User: How can a nanobody grip a surface that mixes greasy side chains with polar loops and charges, which are costly to strip of water? The site belongs to a bacterial response regulatory domain-containing protein.

Target: MDKAILCVDDEKSILDSLKGQLKRNLGHDFIIEQAEDAKEAMEVLEELMLEQDIQVVVIVSDWLMPDIKGDEFLTEVHARWPGIKKILLTGHANVDAVQRLTNNDSLYAMLQKPWQEDELINTIQSGL

Starting nanobody: EVQLVESGGGLVQAGGSLRLSCVASGITLSPYLNAWYRQPPGNERDWVATILNKQPFIADSVKGRFTVSRDNAKNTLYLQMNSLEPEDTATYYCWDGANKIWGQGTLVTVSS

In silico complex, binder last:
């Protein structure tokens, strides 16, 4: 069964950086996919996991996306696929969202923007 | 044996301070996600503080009085509690997000 890592962020430069770093370090073992918002991310998850039999093992997601806040997205993903390790990548987080994500046990880790490549890779690998 | 062990609780007068420690053994504390909760007598467990990576997030009810920190070298999570009030009386629990485990709790009693 092929495995994938999904990156979600509304900034294309962030997605390009994440994809490059992940492909260099993990691309032999994992398919690296991306989405620009929560709606696209759900469609990608459904296509990979339900249609193509590809296991998404990690999501790296931005906090604030135009159509759905990232914490709402991660909560929905947790309800449907609780086994996916969810990593928040953000410049800002607020107390209420942190409380919700901590309480519902859906968040594996958080990294702040800007991030260090080795820290990102180590965080992902610790979740595998 | 994998466990989290809280310590530093006890009886303290209102206005006093305590520092709680949570030592991980058999595992390394997550460097990314740890939290403190408390359970007042006869009540549900309430969120107190979370540390995400190095950034603390504190519940409004204790903001300005409590701080959370982690010492990775000592494999220890801390909760500094200042200006304690009788309403802070509770059993305090630490939680590690990587391993999804709870400590056994340490009782803090704040007398008037």

Model: It has to cover the nonpolar parts while giving buried polar groups new partners. All structures and binding effects here are computed, not measured. Numbering is sequential along each chain, not an antibody scheme. Each variant mutates the template, the best binder so far.

User: What does I58->M do in CDR2?

Model: Computed binding is essentially unchanged. Both side chains only graze target V95, so the template stays.

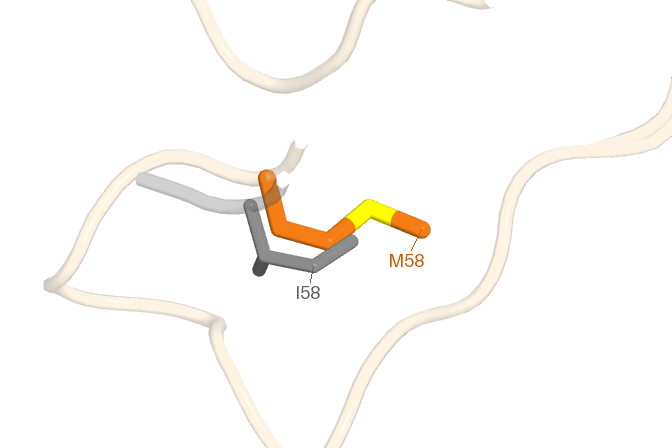
I58->M, with no target residue close enough to draw; close-ups show old side chains gray, new ones orange and target residues blue. Only one of the repeated predictions is pictured each time, with dashes for its possible hydrogen bonds; the discussion ignores those that don't recur across predictions.

User: And L33->V/T50->L/F57->R?

Model: It underperforms badly in silico, with no reliable pose. Binder L33, in CDR1, only brushes the target. In CDR2, T50 packs against target V98 and hydrogen-bonds to T102, while F57 covers target A93, N94, V95 and V98. Losing that hydroxyl or putting charge on a mostly nonpolar patch could each be costly.

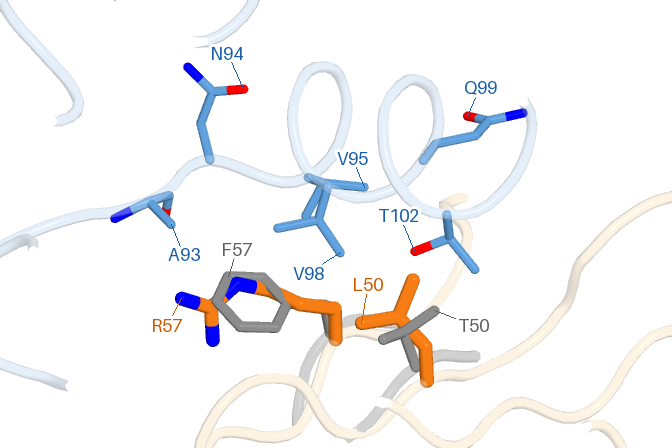
F57->R and T50->L, laid onto the template's pose near target V95, V98 and T102.

User: What about T50->F/W95->Y?

Model: The modelled interaction gets much weaker, and no dependable pose emerges. Binder T50 and CDR3's W95 both contact target T102. Phenylalanine cannot keep threonine's hydrogen bond and may crowd the site, though neither mutation is tested alone.

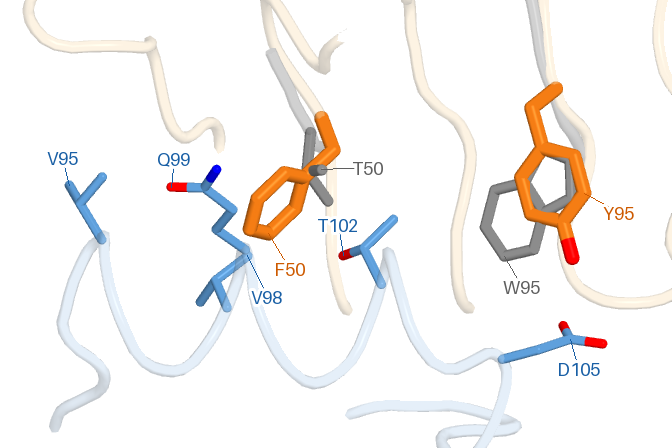
T50->F/W95->Y, laid onto the template's pose near target V98 and T102.

User: How does Y32->E/A35->V fare in CDR1?

Model: It is far inferior by the score, and its placement is uncertain. Binder Y32 rests on target A109 and T123, while A35 just reaches T102. A carboxylate may suit the ring's site poorly, or valine may be too bulky.

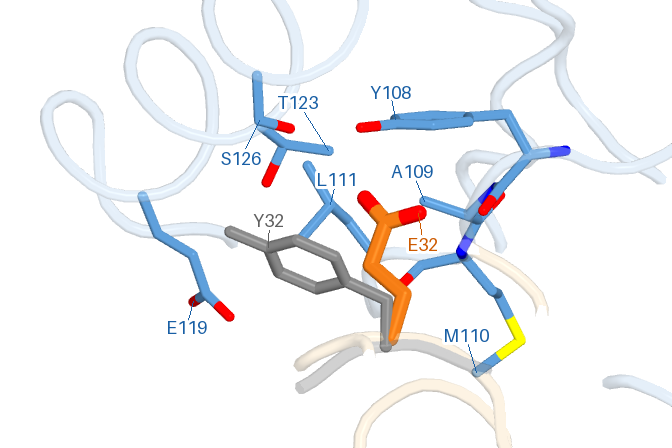
Y32->E, laid onto the template's pose near target A109, L111 and T123.

User: And Y32->F/L33->G/F57->Y?

Model: Computed binding holds about level, so the template stays. Binder F32 keeps target A109 and T123 and adds L111, while G33 barely reaches T102. Binder Y57 hydrogen-bonds to target Q112 but leaves N94 and V95. The pose shifts, costing the binder Y37's hydrogen bond to target N103 and Q55's to Q112, so gains and losses may cancel.

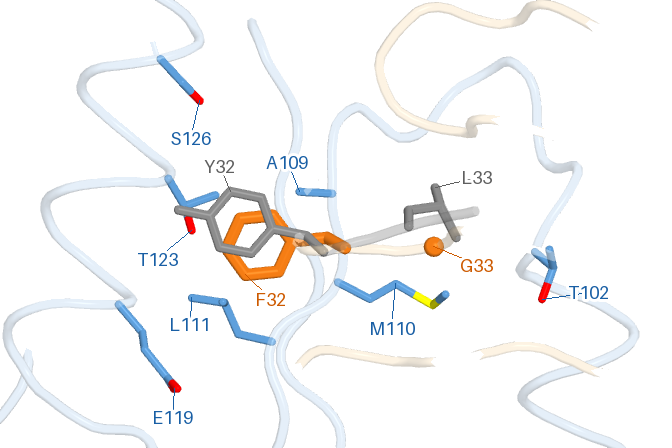
Y32->F and L33->G beside target T102, A109, L111 and T123.

User: What comes of N53->S/G97->Q?

Model: This variant outperforms the template in silico and replaces it. In CDR3, G97 has no steady contact, whereas Q97 hydrogen-bonds to the target backbone at N103, N104 and L107. In CDR2, S53 loses asparagine's hydrogen bond to target E119, and framework Y37 loses its bond to target N103. Glutamine's grip on the loop plausibly outweighs these losses, though the mutations come as a pair.

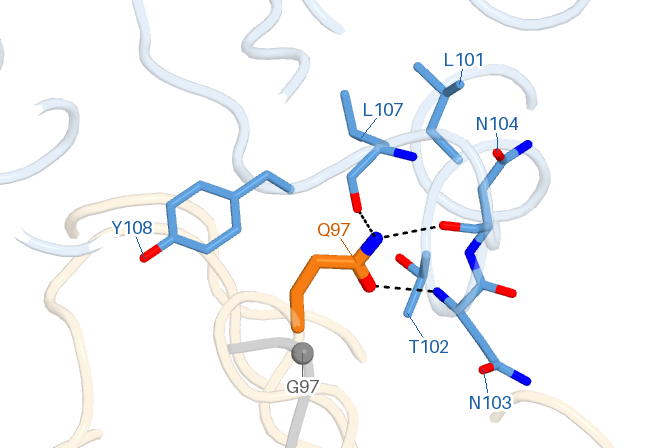
G97->Q beside target N103, N104 and L107.

User: What about P31->V/L33->F/A98->P?

Model: The modelled interaction gets stronger, and all three mutations carry forward. Binder F33 keeps leucine's contacts with target T102 and M110 and adds A109. Binder V31 newly brushes target T123, and P98 lies against target Y108 as alanine does. Binder Y32 loses its steady contacts. Broader coverage by the ring or a stiffer CDR3 could explain the gain.

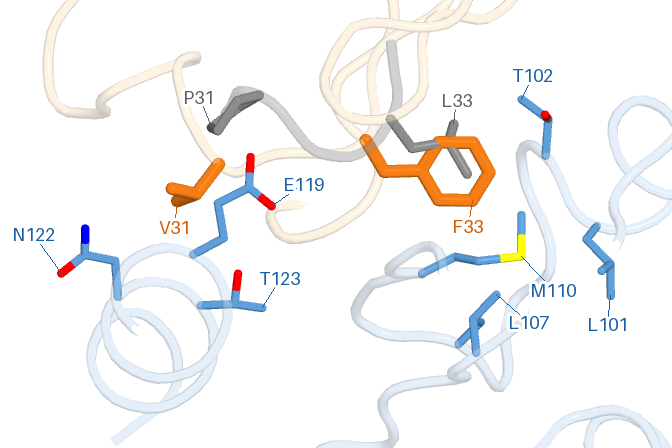
L33->F and P31->V near target T102, M110 and T123.

User: And V31->T/A35->Q?

Model: Computed binding drops sharply, with no trustworthy pose. Binder V31 and A35 only skim target T123 and T102, respectively. Both variants that enlarge position 35 fare badly, hinting at limited room, but each carries another mutation.

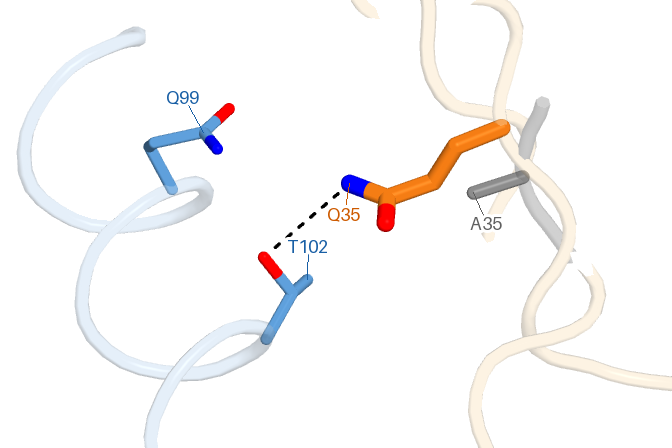
A35->Q near target Q99 and T102.

User: What does Y32->R do alone?

Model: It is far inferior by the score. Binder Y32 has no steady target contact in this template; arginine grazes target Y108 and S126, and binder F33 loses its packing on target A109. The tyrosine may support CDR1's shape.

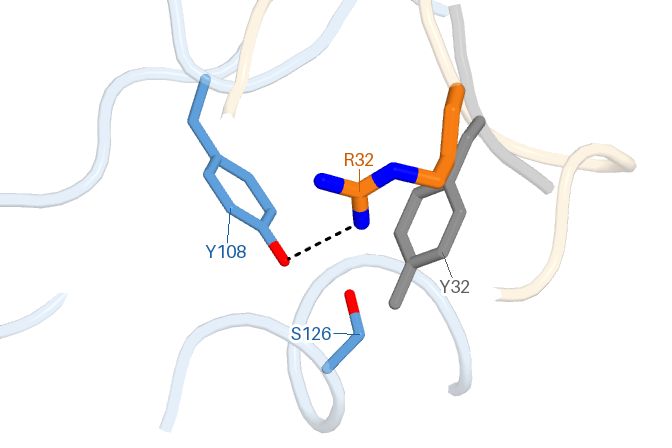
Y32->R beside target Y108 and S126.

User: And Y32->K?

Model: This also underperforms heavily in silico, without a reliable pose. Lost contacts cannot explain it. Every variant with a charge at binder position 32 fares badly, while the one with phenylalanine holds level, suggesting a preference for an uncharged ring.

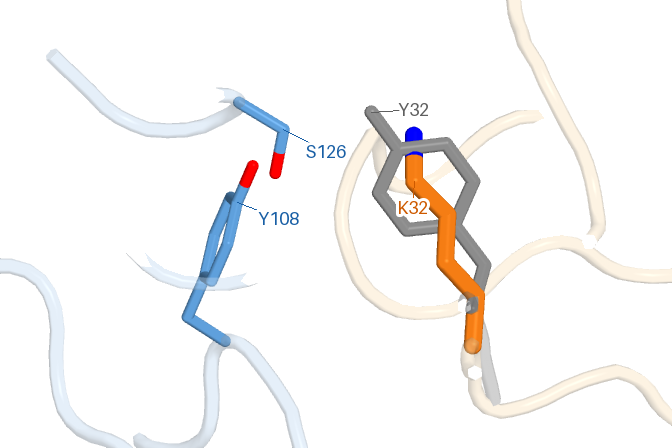
Y32->K, laid onto the template's pose near target Y108 and S126.

User: What about L52->I/S53->T in CDR2?

Model: The modelled interaction stays much the same, and so does the template. Binder I52 keeps target M110 and trades Q112 for V98, while T53 packs against target E119, which serine only grazes. Binder F57 slips off target N94 and V95, and Q55 loses its hydrogen bond to target Q112. Contacts seem merely redistributed.

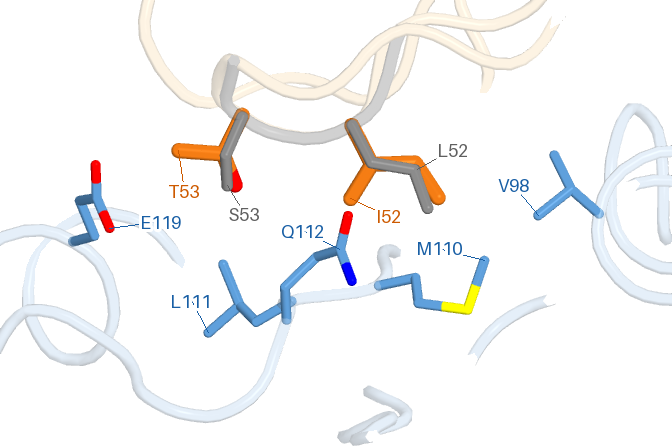
L52->I/S53->T near target V98, M110, Q112 and E119.

User: How does K54->R fare in the same loop?

Model: Computed binding goes up, making this the template. Binder K54 has no steady contact, but arginine forms a salt bridge with target E119 and a hydrogen bond to the backbone of target P114. The charge is unchanged, so the guanidinium group's reach and multiple donors probably account for the gain.

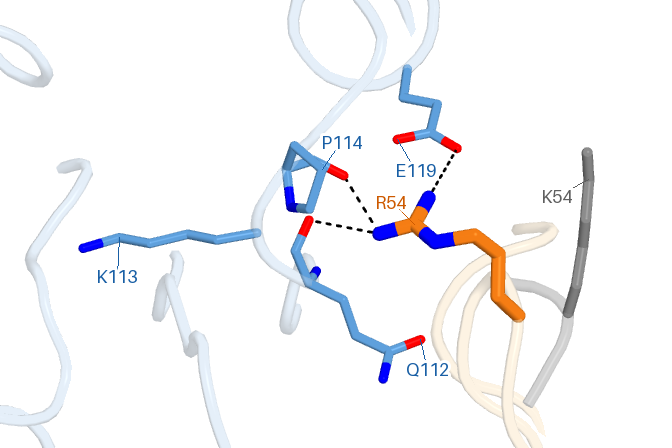
K54->R beside target P114 and E119.

User: And Q97->I?

Model: The modelled interaction gets weaker. Isoleucine packs against target T102 but cannot make glutamine's hydrogen bonds to the backbone of target N103, N104 and L107. Binder Y37 regains its bond to target N103, while F33 loses target T102. Nonpolar bulk appears a poor substitute for the amide.

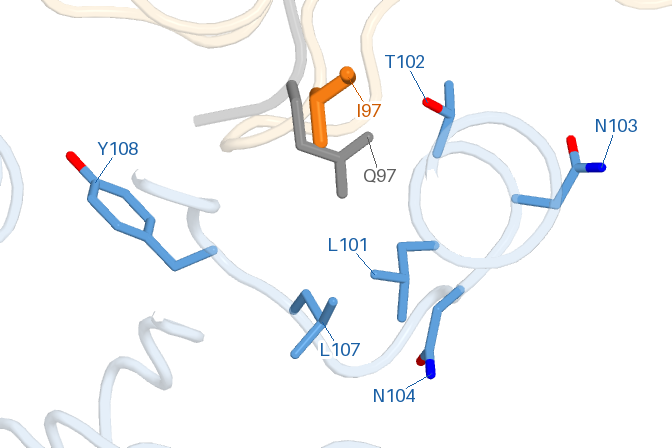
Q97->I near target T102, N103, N104 and L107.

User: What does N34->Q/Q55->E do?

Model: It is superior by the score and becomes the template. Position 34, in CDR1, has no steady target contact either way, and in CDR2, E55 gives up glutamine's hydrogen bond to target Q112. Binder V31 now packs against target T123, and R54 against target Q112. Any benefit may be indirect, since the mutated residues' own contacts don't explain it.

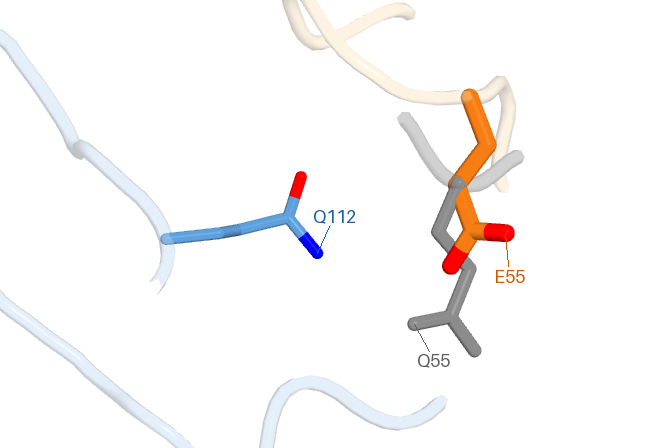
Q55->E beside target Q112.

User: And F33->P/R54->I/W95->I?

Model: Computed binding falls steeply. Binder P33 keeps only target M110, losing T102 and A109. Binder I54 loses arginine's hold on target Q112 and P114, and I95 loses tryptophan's packing on target N103. New hydrogen bonds elsewhere, including one from binder Y32's backbone to target M110's, apparently cannot compensate.

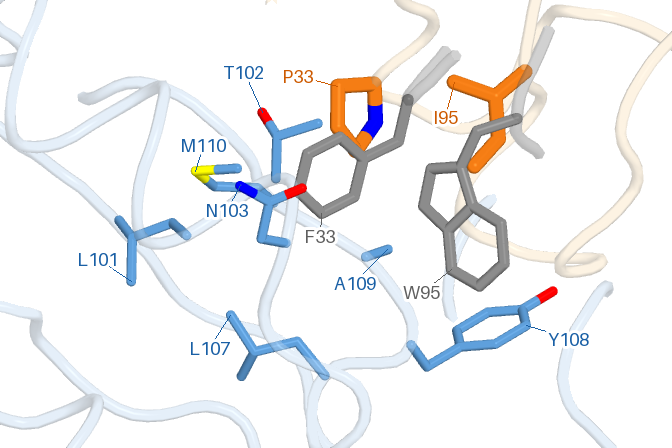
F33->P and W95->I near target T102, N103, A109 and M110.

User: What about R54->N/F57->Y/P98->K?

Model: It underperforms severely in silico, and its pose is unresolved. Asparagine is probably too short to replace binder R54 at target P114, and lysine puts charge where binder P98 meets target Y108. Tyrosine alters the ring over target V95 and V98, but appears in an earlier variant that holds level, making it a less obvious suspect.

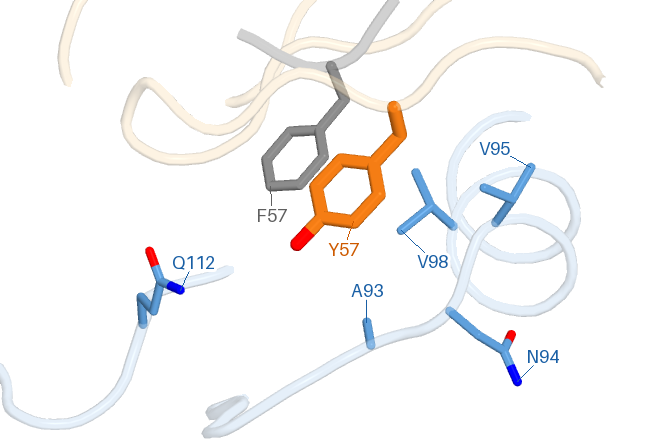
F57->Y near target A93, V95, V98 and Q112.

User: And V31->N/F33->L/P98->A?

Model: The modelled interaction gets far weaker. Binder N31 contacts target E119 instead of T123, L33 loses target A109, and A98 still meets target Y108. Binder R54 also stops packing on target Q112, though Y32 and E55 gain hydrogen bonds. Reversing two earlier mutations while making position 31 polar supports that trio's value without singling out a member.

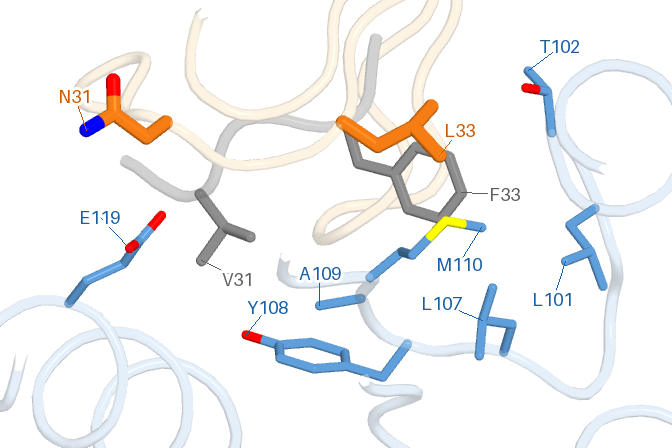
F33->L and V31->N near target A109, M110 and E119.

User: What does Q97->E do?

Model: Computed binding goes down sharply, leaving no credible pose. Glutamate has nearly the shape of binder Q97, but its carboxylate cannot donate hydrogen bonds. If glutamine donates to backbone carbonyls at target N103, N104 and L107, glutamate would face them with an unpaired negative charge, which could explain the large penalty.

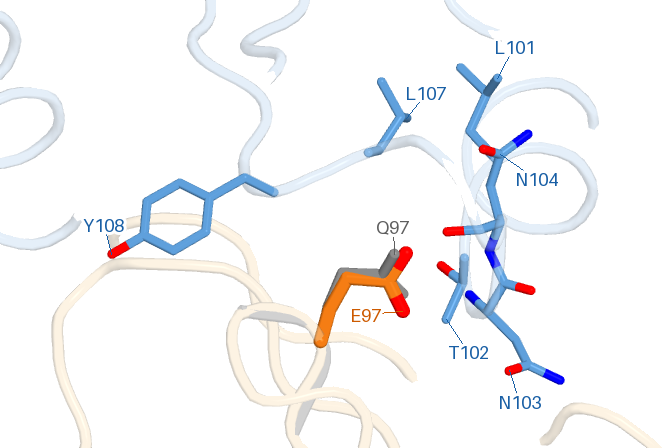
Q97->E, laid onto the template's pose near target N103, N104 and L107.

User: Which design comes out best overall?

Model: The one carrying P31->V/L33->F/N34->Q/N53->S/K54->R/Q55->E/G97->Q/A98->P. It far outperforms the start in silico, with a confidently predicted interface.

Final nanobody: EVQLVESGGGLVQAGGSLRLSCVASGITLSVYFQAWYRQPPGNERDWVATILSREPFIADSVKGRFTVSRDNAKNTLYLQMNSLEPEDTATYYCWDQPNKIWGQGTLVTVSS

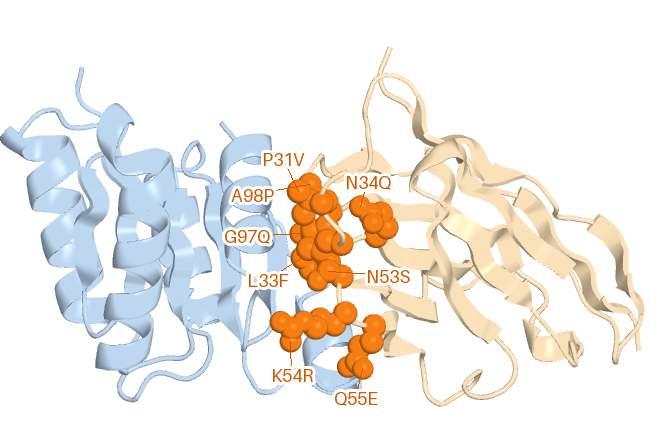
The final complex, with the target pale blue, the binder pale orange and side chains that differ from the start as orange spheres.

User: So what does this target want from a binder?

Model: The predictions favor nonpolar cover flanked by hydrogen-bond donors. Single mutations give the clearest evidence: a neutral amide at binder 97 for the backbone of target N103, N104 and L107, and arginine at binder 54 to reach target P114.

Less directly, they favor binder F33 over target T102, A109 and M110, F57 over the patch around target V95 and V98, and the small hydroxyl-bearing T50 against target T102. Binder V31 and P98 supply compact nonpolar contacts with target T123 and Y108. Framework Y37 and W47, along with L52, W95 and K100, complete the packing, while S53 hydrogen-bonds to target E119.

Similar side chains seem tolerated at binder 52, 53 and 58. The predictions argue against positive charge in place of the ring at 32, against acidic or greasy residues at 97 and, more tentatively, against added bulk at 35 or 50.